We began with an antibody Fv, made of a VH and a VL chain, set against a ubiquitin-like domain-containing protein from a flowering plant. Everything said here about binding, structures and outcomes alike, was computed rather than measured.

The target sequence: MKVTVVSRSGRELVKGGLELNDSASVADLQEAIYKRTKKFYPSRQRLTLPLPPGSKDRPIVLNYKKSLKDYCDGNSDNITVVFKDLGPQVSYARFFSGSTWVL

The starting design: VH: QVQLQQSGPGLVKPSQTLSLTCGISGDSVTRPTSMWNWLRQSPSRGLEWLGRTYLRDSWYNDYAVSMKSRITINPDTSRNQFSLQLNSVTPEDTAVYYCARLGRIYTPPGVFTFDVWGRGTLVTVSS VL: QSVLTQPPSASGTPGQRVTISCSGSSSNIGDYYVNWYQQVPGKPPKLLIYYNNKRLSGVSDRFSGSKSGTSASLAISGLQSEDEADYYCEAYDSSLGAYVFGGGTKLTVL

Co-folded model of the target and the binder:
């Protein structure tokens, strides 16, 4: 599957997008973004689905435990995701909910 | 193919609670790109959106302001269904009730439509 | 009264073009896309047009939609007897926090 990763302005974060397995998880996407950018490790990443202009809908935040296919609609094997850098101090627990215990 | 199967009683006495259930096949009540809605239709009020439930980082409900004090919509993940409860009904609540999916369109991305509907349940509120 | 205003009825003869208007406000059609639904008696509404002017797969190219300002329009060209139905416009309304529908237009094919 082809994944296009854009900033909120629409600019590509990863030139030419990413090619991932059809069974890939959101976590796999996060690792691929890190590998290509050398900067944005998974806990810095907030990935959402695009919204139409002027939408007030709550953004669909990609969950690291889910398959990328869970976020695809229709017959497309392509997906566009919107990237936001959470910065180096963003808590991992906030993104994945619930537990502040990691070890 | 996604299908919605409605069930519940068609006759409810005034002041009681209207209770309907919508079963989902071909999709999941937890699918992040789907929102699960109840609507109703009557000759006097036309087609009315009542509210929805959907999963994001947690479960959310949005209800029409006119219904907010009387309505509850709950998901049931174990049975892959969602329900409507409307309290304190009057004859003005007599209508055909529909469950419907707000499904996300890929092209253009992020457009939502009522793309799948149940067959409808006529609910009459009468003594 | 419905939040979106449609004429209660429309009519035409086979082969004609008819249009169905949908009038709203800046809090709905002005800021948000419009969807159109067809309803045959005894059945639920069926999506026809989405995102102002896009036809759902399998919908005849005789159907077209448009939006301008706070109003939307559904046009049906080459009118046929099976087009006889009720037609509804729909949009989100930010002031109500709700999806709003037109009152519906009963189309009669004479």
């Amino acid at each position: 599957m082809k994944v296009t990763v854009v900033s909120r302005s629409g600019r590509e974060l990863v030139k030419g997008g990413l090619e991932l397995n059809d069974s890939a998880s959101v976590a796999d996407l996060q690792e691929a973004i890190y590998k290509r950018t050398k900067k944005f490790y998974p806990s810095r990443q907030r990935l959402t689905l695009p919204l139409p202009p002027g939408s007030k809908d709550r953004p669909i935040v990609l969950n690291y435990k889910k398959s990328l296919k869970d976020y695809c609609d229709g017959n497309s094997d392509n997906i566009t995701v919107v990237f936001k850098d959470l910065g180096p101090q963003v808590s991992y627990a906030r993104f994945f909910s619930g537990s502040t215990w990691v070890l | 193919q996604v299908q919605l199967q409605q069930s519940g009683p068609g006759l409810v006495k005034p002041s009681q609670t209207l209770s309907l259930t919508c079963g989902i096949s071909g999709d999941s009540v937890t699918r992040p790109t789907s929102m699960w809605n109840w609507l109703r239709q009557s000759p006097s009020r036309g087609l009315e959106w009542l509210g929805r439930t959907y999963l994001r980082d947690s479960w959310y409900n949005d209800y029409a302001v006119s219904m907010k004090s009387r309505i509850t919509i709950n998901p049931d993940t174990s049975r892959n269904q969602f329900s409507l409860q409307l309290n304190s009904v009057t004859p003005e609540d007599t209508a055909v009730y529909y469950c419907a999916r707000l499904g996300r369109i890929y092209t253009p991305p992020g457009v939502f439509t009522f793309d799948v509907w149940g067959r409808g349940t006529l609910v009459t509120v009468s003594s | 009264q419905s939040v979106l205003t449609q004429p209660p009825s429309a009519s035409g003869t086979p082969g004609q073009r008819v249009t169905i208007s949908c009038s709203g406000s800046s809090s709905n059609i002005g800021d948000y896309y419009v969807n159109w639904y067809q309803q045959v008696p005894g059945k639920p509404p069926k999506l026809l047009i989405y995102y102002n002017n896009k036809r759902l797969s399998g919908v005849s190219d005789r159907f077209s939609g448009s939006k301008s300002g706070t109003s939307a329009s559904l046009a049906i060209s080459g009118l046929q007897s099976e087009d006889e139905a009720d037609y509804y416009c729909e949009a989100y309304d930010s002031s109500l926090g709700a999806y709003v529908f037109g009152g519906g237009t009963k189309l009669t094919v004479l």

Residues are numbered sequentially along each chain, not by an antibody scheme. The Fv sat on a patch of loops and a short helical stretch, held by the three VH loops. In CDR-H1, Arg31 hydrogen-bonded to the backbone of target Cys72, Pro32 and Thr33 rested on target Tyr71, and Pro32 also reached target Lys66. In CDR-H2, Tyr54 hydrogen-bonded to target Arg58, and Arg56 lay against target Ile60. In CDR-H3, Arg104 met target Leu49, bonded to the Pro50 backbone and formed a salt bridge with Asp73, while its neighbor Tyr106 covered target Asp73, Ser76 and Asn78.

## VH positions 30 and 60

We opened with two replacements, VH threonine 30 to proline and tyrosine 60 to arginine. The variant came out behind in the prediction. Position 30 lost its faint touch on target Lys66, and position 60, previously without a steady partner, now put a positive charge near target Arg58. VH Arg31 also moved its backbone bond from target Cys72 to Lys69. Charge repulsion is a plausible cause, though the proline may have contributed.

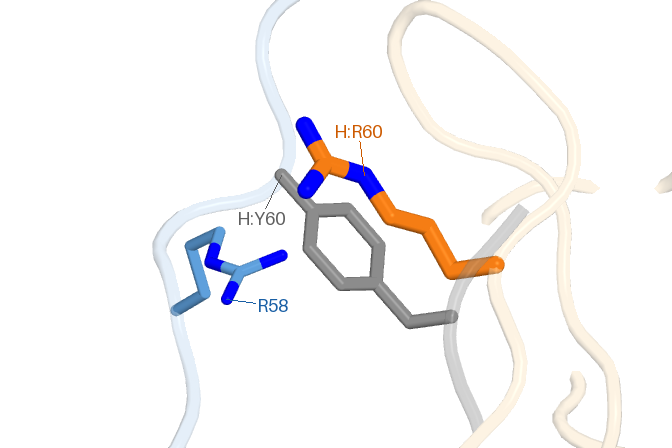
VH tyrosine 60 to arginine beside target Arg58, with the old side chain gray, the new one orange and target residues blue. Each close-up shows one of several predicted models, with close polar atoms joined by dashes; only those that persist from model to model count as bonds in the text.

## VH positions 103 and 110

Replacing VH glycine 103 with methionine and glycine 110 with valine gave a better predicted binder. Met103 reached target Asp73, where glycine had made no lasting contact. Val110 settled against target Pro50, Leu51 and Pro52, a nonpolar stretch that glycine had only grazed. VH Arg52 gained a salt bridge to target Asp57, while VH Arg104 lost its bridge to Asp73. The added packing probably helped, though this variant could not divide the credit. Both replacements entered the baseline, our best design so far.

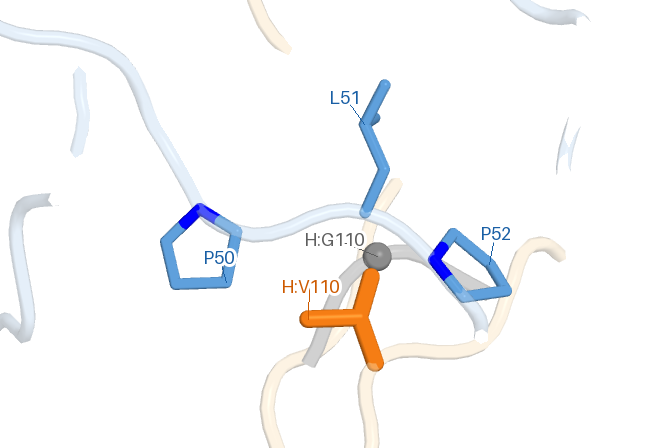
VH glycine 110 to valine, with target Pro50, Leu51 and Pro52.

## VH position 32

VH proline 32 to leucine was disfavored by the calculation. Proline had rested on target Tyr71, whereas leucine only brushed it and several neighbors. The whole pose shifted, adding contacts around target Pro52 but pulling VH Arg31 from target Cys72 and VH Thr33 from Tyr71. The bulky, branched side chain may have fitted poorly here.

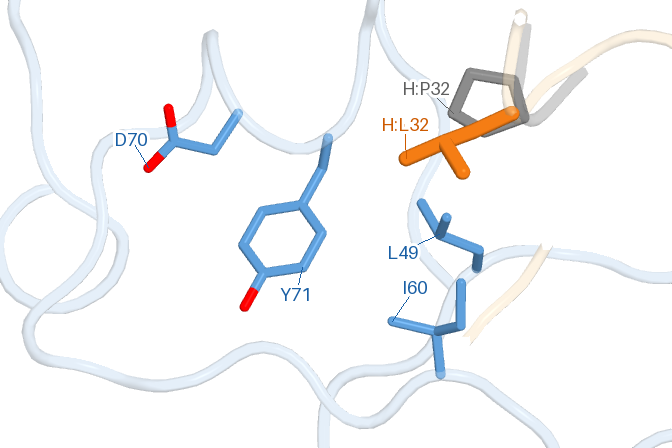
VH proline 32 to leucine near target Leu49, Ile60, Asp70 and Tyr71, with the old binder laid onto the new pose.

## VH positions 103 and 109

Next came VH methionine 103 to glycine together with proline 109 to tyrosine, a poorer predicted binder than the baseline. Tyr109 spread across target Pro50 through Pro53, where proline had merely skimmed Pro53. But position 103 let go of target Asp73, and VH Arg104 moved its backbone bond from target Pro50 to Tyr71. The broad new aromatic contact was not enough, and either replacement could have been responsible.

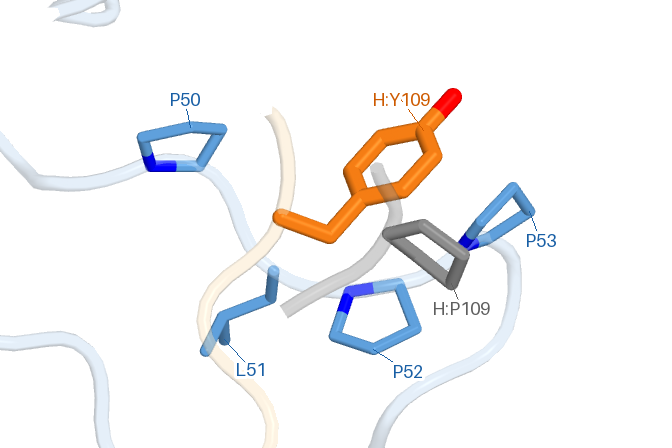
VH proline 109 to tyrosine by target Pro50, Leu51, Pro52 and Pro53, with the old binder laid onto the new pose.

## VH position 112

With VH phenylalanine 112 to tryptophan, the design came out ahead in the prediction. Curiously, phenylalanine had lain against target Leu51 and Pro52, while tryptophan hardly reached the target, just grazing Asp57. The gains were elsewhere: VH Thr33 bonded to the backbone of target Cys72, VH Met103 met target Gly74, and VH Arg104 returned to target Asp73. The larger ring may have acted indirectly, by changing how the loops sat. Trp112 joined the baseline.

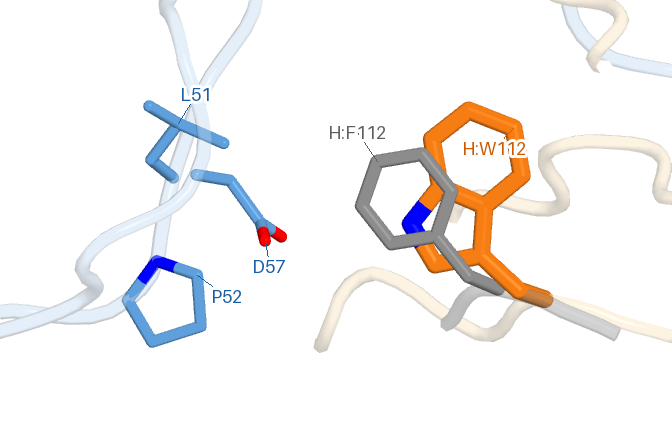
VH phenylalanine 112 to tryptophan, with target Leu51, Pro52 and Asp57.

## VH position 32 again

VH proline 32 to glutamate left the prediction about level. In place of proline's contact with target Tyr71, glutamate lay against target Ile60 and formed a salt bridge with Lys66. Meanwhile VH Thr33 lost its bond to target Cys72, and VH Arg104 and Tyr106 stopped packing against target Asp73. The gains and losses seem to have cancelled, and proline stayed.

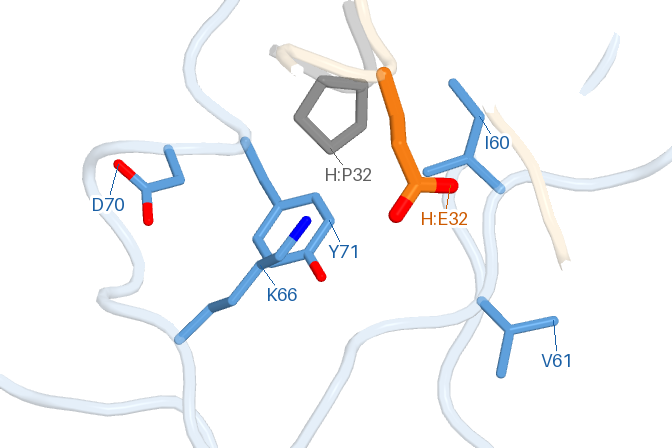
VH proline 32 to glutamate among target Ile60, Val61, Lys66, Asp70 and Tyr71.

## VH position 105

The calculation favored VH isoleucine 105 to leucine. Isoleucine had contacted target Asn75, and leucine covered Gly74 as well. VH Thr30 also gained a backbone hydrogen bond to target Lys66. Leucine is the same size as isoleucine but branches farther from the backbone, which may have let it lie more closely along this loop. We carried Leu105 forward.

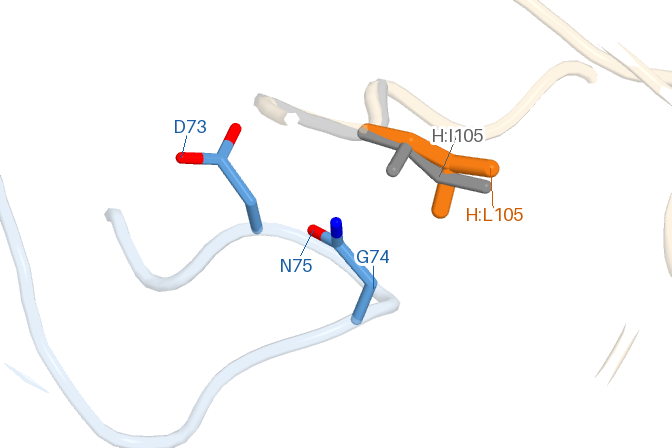
VH isoleucine 105 to leucine, with target Asp73, Gly74 and Asn75.

## VH position 32 on the updated baseline

Tried on this baseline, VH proline 32 to leucine came out far behind in the prediction. Proline had been resting on target Asp70 and Tyr71. With leucine, no reliable pose emerged, so there were no new contacts to read. Since glutamate had been tolerated, the trouble probably lay in leucine's shape or chemistry more than in losing proline.

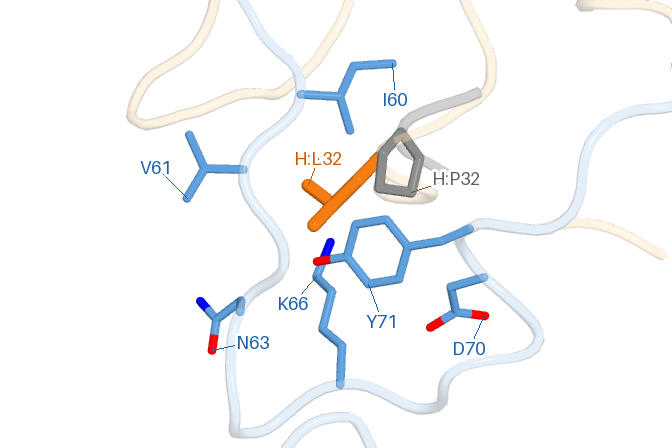
VH proline 32 to leucine, laid onto the earlier design's pose, near target Ile60, Lys66, Asp70 and Tyr71.

## VH position 109

On its own, VH proline 109 to tyrosine made a much poorer predicted binder. Proline had no steady partner on the target, and the variant could not be placed with confidence. Contacts did not explain this result. Proline restricts the backbone, so it may have been holding CDR-H3 in shape.

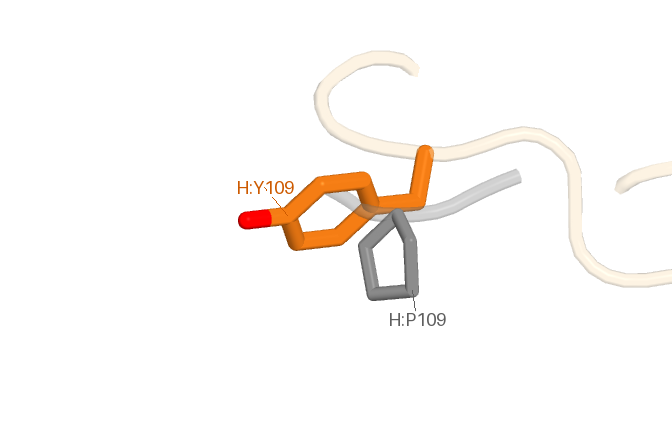
VH proline 109 to tyrosine, laid onto the earlier design's pose, with no target residue close enough to draw.

## VH position 110

VH valine 110 to glycine was strongly disfavored by the calculation. By now valine only skimmed target Pro50, and glycine's contacts were similarly faint. Farther off, VH Thr30 lost its bond to target Lys66, VH Thr33 its bond to Cys72, and VH Tyr60 its contact with Arg58. This variant showed that valine mattered individually in this baseline, perhaps by steadying a loop that glycine left too flexible.

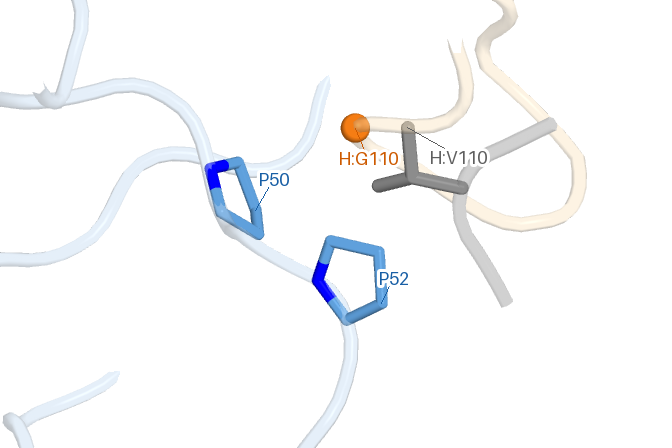
VH valine 110 to glycine, with target Pro50 and Pro52.

## VH positions 105 and 107

We then paired VH leucine 105 to valine with threonine 107 to tryptophan, and the variant fell behind in the prediction. Valine gave up leucine's hold on target Gly74 and Asn75 and only brushed Asp73. Tryptophan found no steady partner, where threonine had lightly touched target Asn75. VH Met103 and Arg104 both lost contact with target Gly74. Valine, shorter and branched like isoleucine, may have suited this loop less well, but its effect was not separated from tryptophan's.

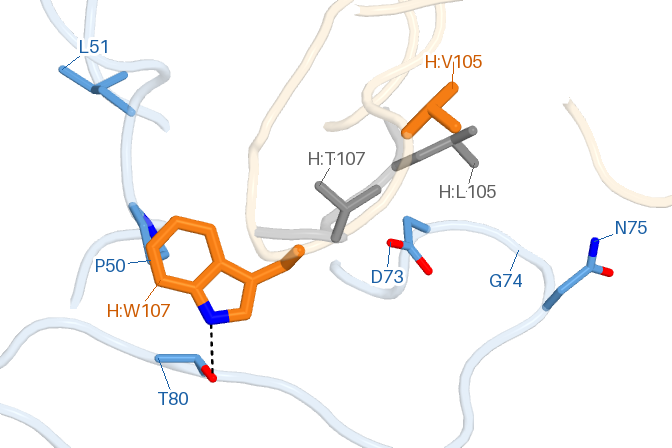
VH leucine 105 to valine and threonine 107 to tryptophan, with target Pro50, Leu51, Asp73, Gly74, Asn75 and Thr80.

## VH position 112 again

The replacement of VH tryptophan 112 with phenylalanine produced a far poorer predicted binder. Tryptophan had only grazed target Asp57 and Ile60, while phenylalanine regained its seat on Leu51 and Pro52. However, the bonds from VH Thr30 and Thr33 to target Lys66 and Cys72 disappeared, as did VH Met103's contact with target Gly74. In both directions, then, the prediction preferred the ring with less direct contact, which supports an indirect role.

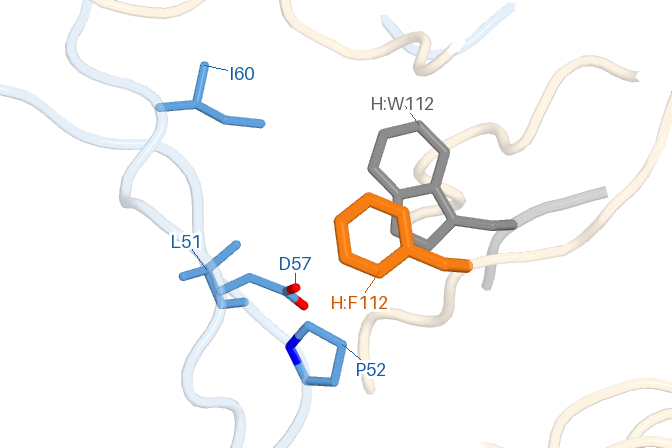
VH tryptophan 112 to phenylalanine, with target Leu51, Pro52, Asp57 and Ile60.

## VH position 109 and VL position 99

The calculation heavily disfavored VH proline 109 to tyrosine combined with VL tyrosine 99 to tryptophan. Neither original residue had steadily touched the target, and the variant had no dependable pose. Tyr109 alone had done the same, so we learned only that the VL replacement did not rescue it.

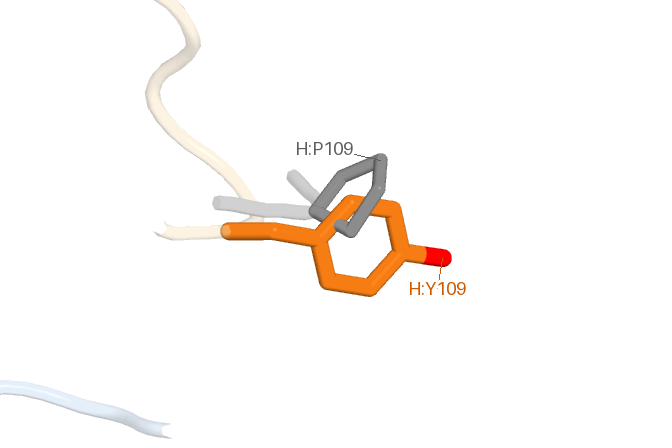
VH proline 109 to tyrosine, laid onto the earlier design's pose, with no target residue near enough to show.

## VH position 33

VH threonine 33 to isoleucine was predicted to bind about as well as the baseline. Threonine had rested on target Tyr71 and bonded to the Cys72 backbone. Isoleucine, with no hydroxyl, instead lay across target Tyr71, Cys72 and Asp73, while VH Met103 and Arg104 lost some packing nearby. Wider nonpolar contact apparently offset the losses, and we kept threonine.

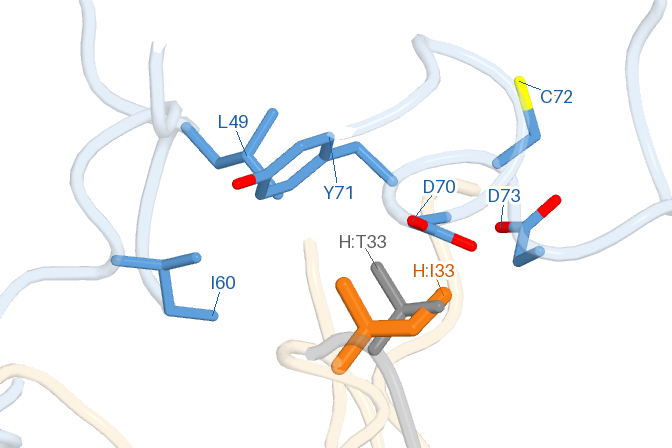
VH threonine 33 to isoleucine among target Leu49, Ile60, Asp70, Tyr71, Cys72 and Asp73.

## VH position 54

After VH tyrosine 54 to phenylalanine, the design came out behind in the prediction. Removing just the hydroxyl removed the hydrogen bond to target Arg58, and the bare ring made no steady contact. With no other contact changing, that bond was the likely reason.

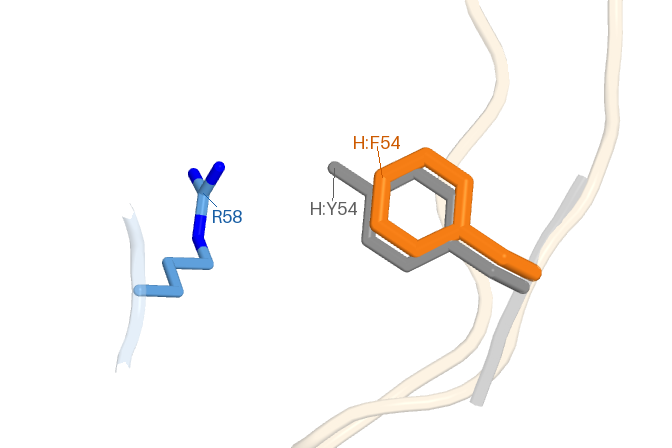
VH tyrosine 54 to phenylalanine beside target Arg58.

## VH positions 56 and 60

VH arginine 56 to glutamine with tyrosine 60 to valine was sharply disfavored by the calculation. Arg56 had lain against target Ile60, and VH Tyr60 against target Arg58. The variant yielded no trustworthy pose. Both new side chains were shorter and may have fallen short of the target, though neither was tested alone.

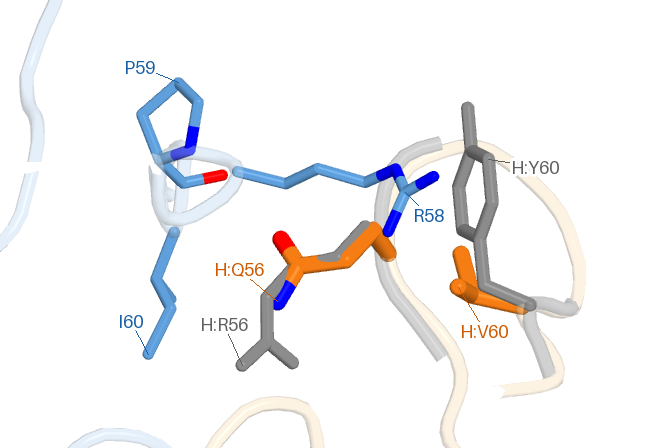
VH arginine 56 to glutamine and tyrosine 60 to valine, laid onto the earlier design's pose, by target Arg58, Pro59 and Ile60.

## The resulting design

The best design carried four VH replacements, all in CDR-H3: glycine 103 to methionine, isoleucine 105 to leucine, glycine 110 to valine and phenylalanine 112 to tryptophan. It was a far better predicted binder than the start, with a confidently modelled interface.

Its sequence: VH: QVQLQQSGPGLVKPSQTLSLTCGISGDSVTRPTSMWNWLRQSPSRGLEWLGRTYLRDSWYNDYAVSMKSRITINPDTSRNQFSLQLNSVTPEDTAVYYCARLMRLYTPPVVWTFDVWGRGTLVTVSS VL: QSVLTQPPSASGTPGQRVTISCSGSSSNIGDYYVNWYQQVPGKPPKLLIYYNNKRLSGVSDRFSGSKSGTSASLAISGLQSEDEADYYCEAYDSSLGAYVFGGGTKLTVL

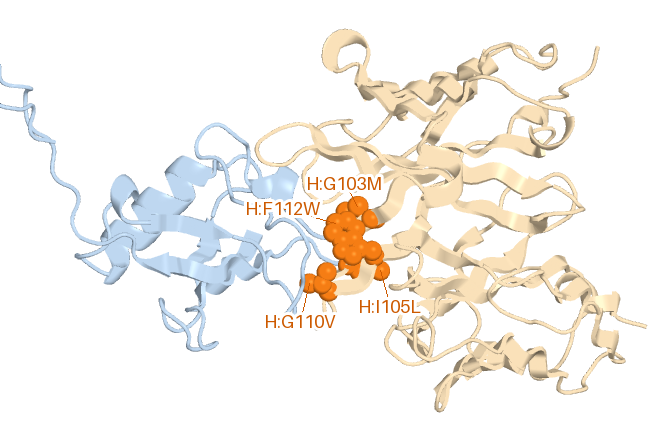
The whole final complex, with the target pale blue, the binder pale orange and side chains that differ from the start as orange spheres.

So what did the predictions favor against this target? At the center, they favored close coverage of the target loop from Cys72 to Asn75. Nonpolar VH Met103 and Leu105 lay along it, VH Arg104 paired with target Asp73 and bonded to the Pro50 and Gly74 backbones, and VH Tyr106 spanned target Pro50, Asp73 and Thr80. Those last two residues were never varied, so their case rests on contacts alone.

Around target Tyr71 and Cys72, VH Arg31 supplied a hydrogen bond, position 32 accepted proline or glutamate, and position 33 accepted threonine or isoleucine. At target Arg58 and Ile60, the calculations favored the hydroxyl of VH Tyr54 and keeping the long side chains of VH Arg56 and Tyr60. They also favored VH Pro109, Val110 and Trp112, which made little direct contact and probably shaped the loop.

The predictions argued against leucine at VH 32, tyrosine at 109, glycine at 110, phenylalanine at 54 or 112 and, less certainly, a positive charge at VH 60 beside target Arg58. Extra packing on target Leu51 and Pro52 was no dependable gain when contacts along target Cys72 to Gly74 were lost with it.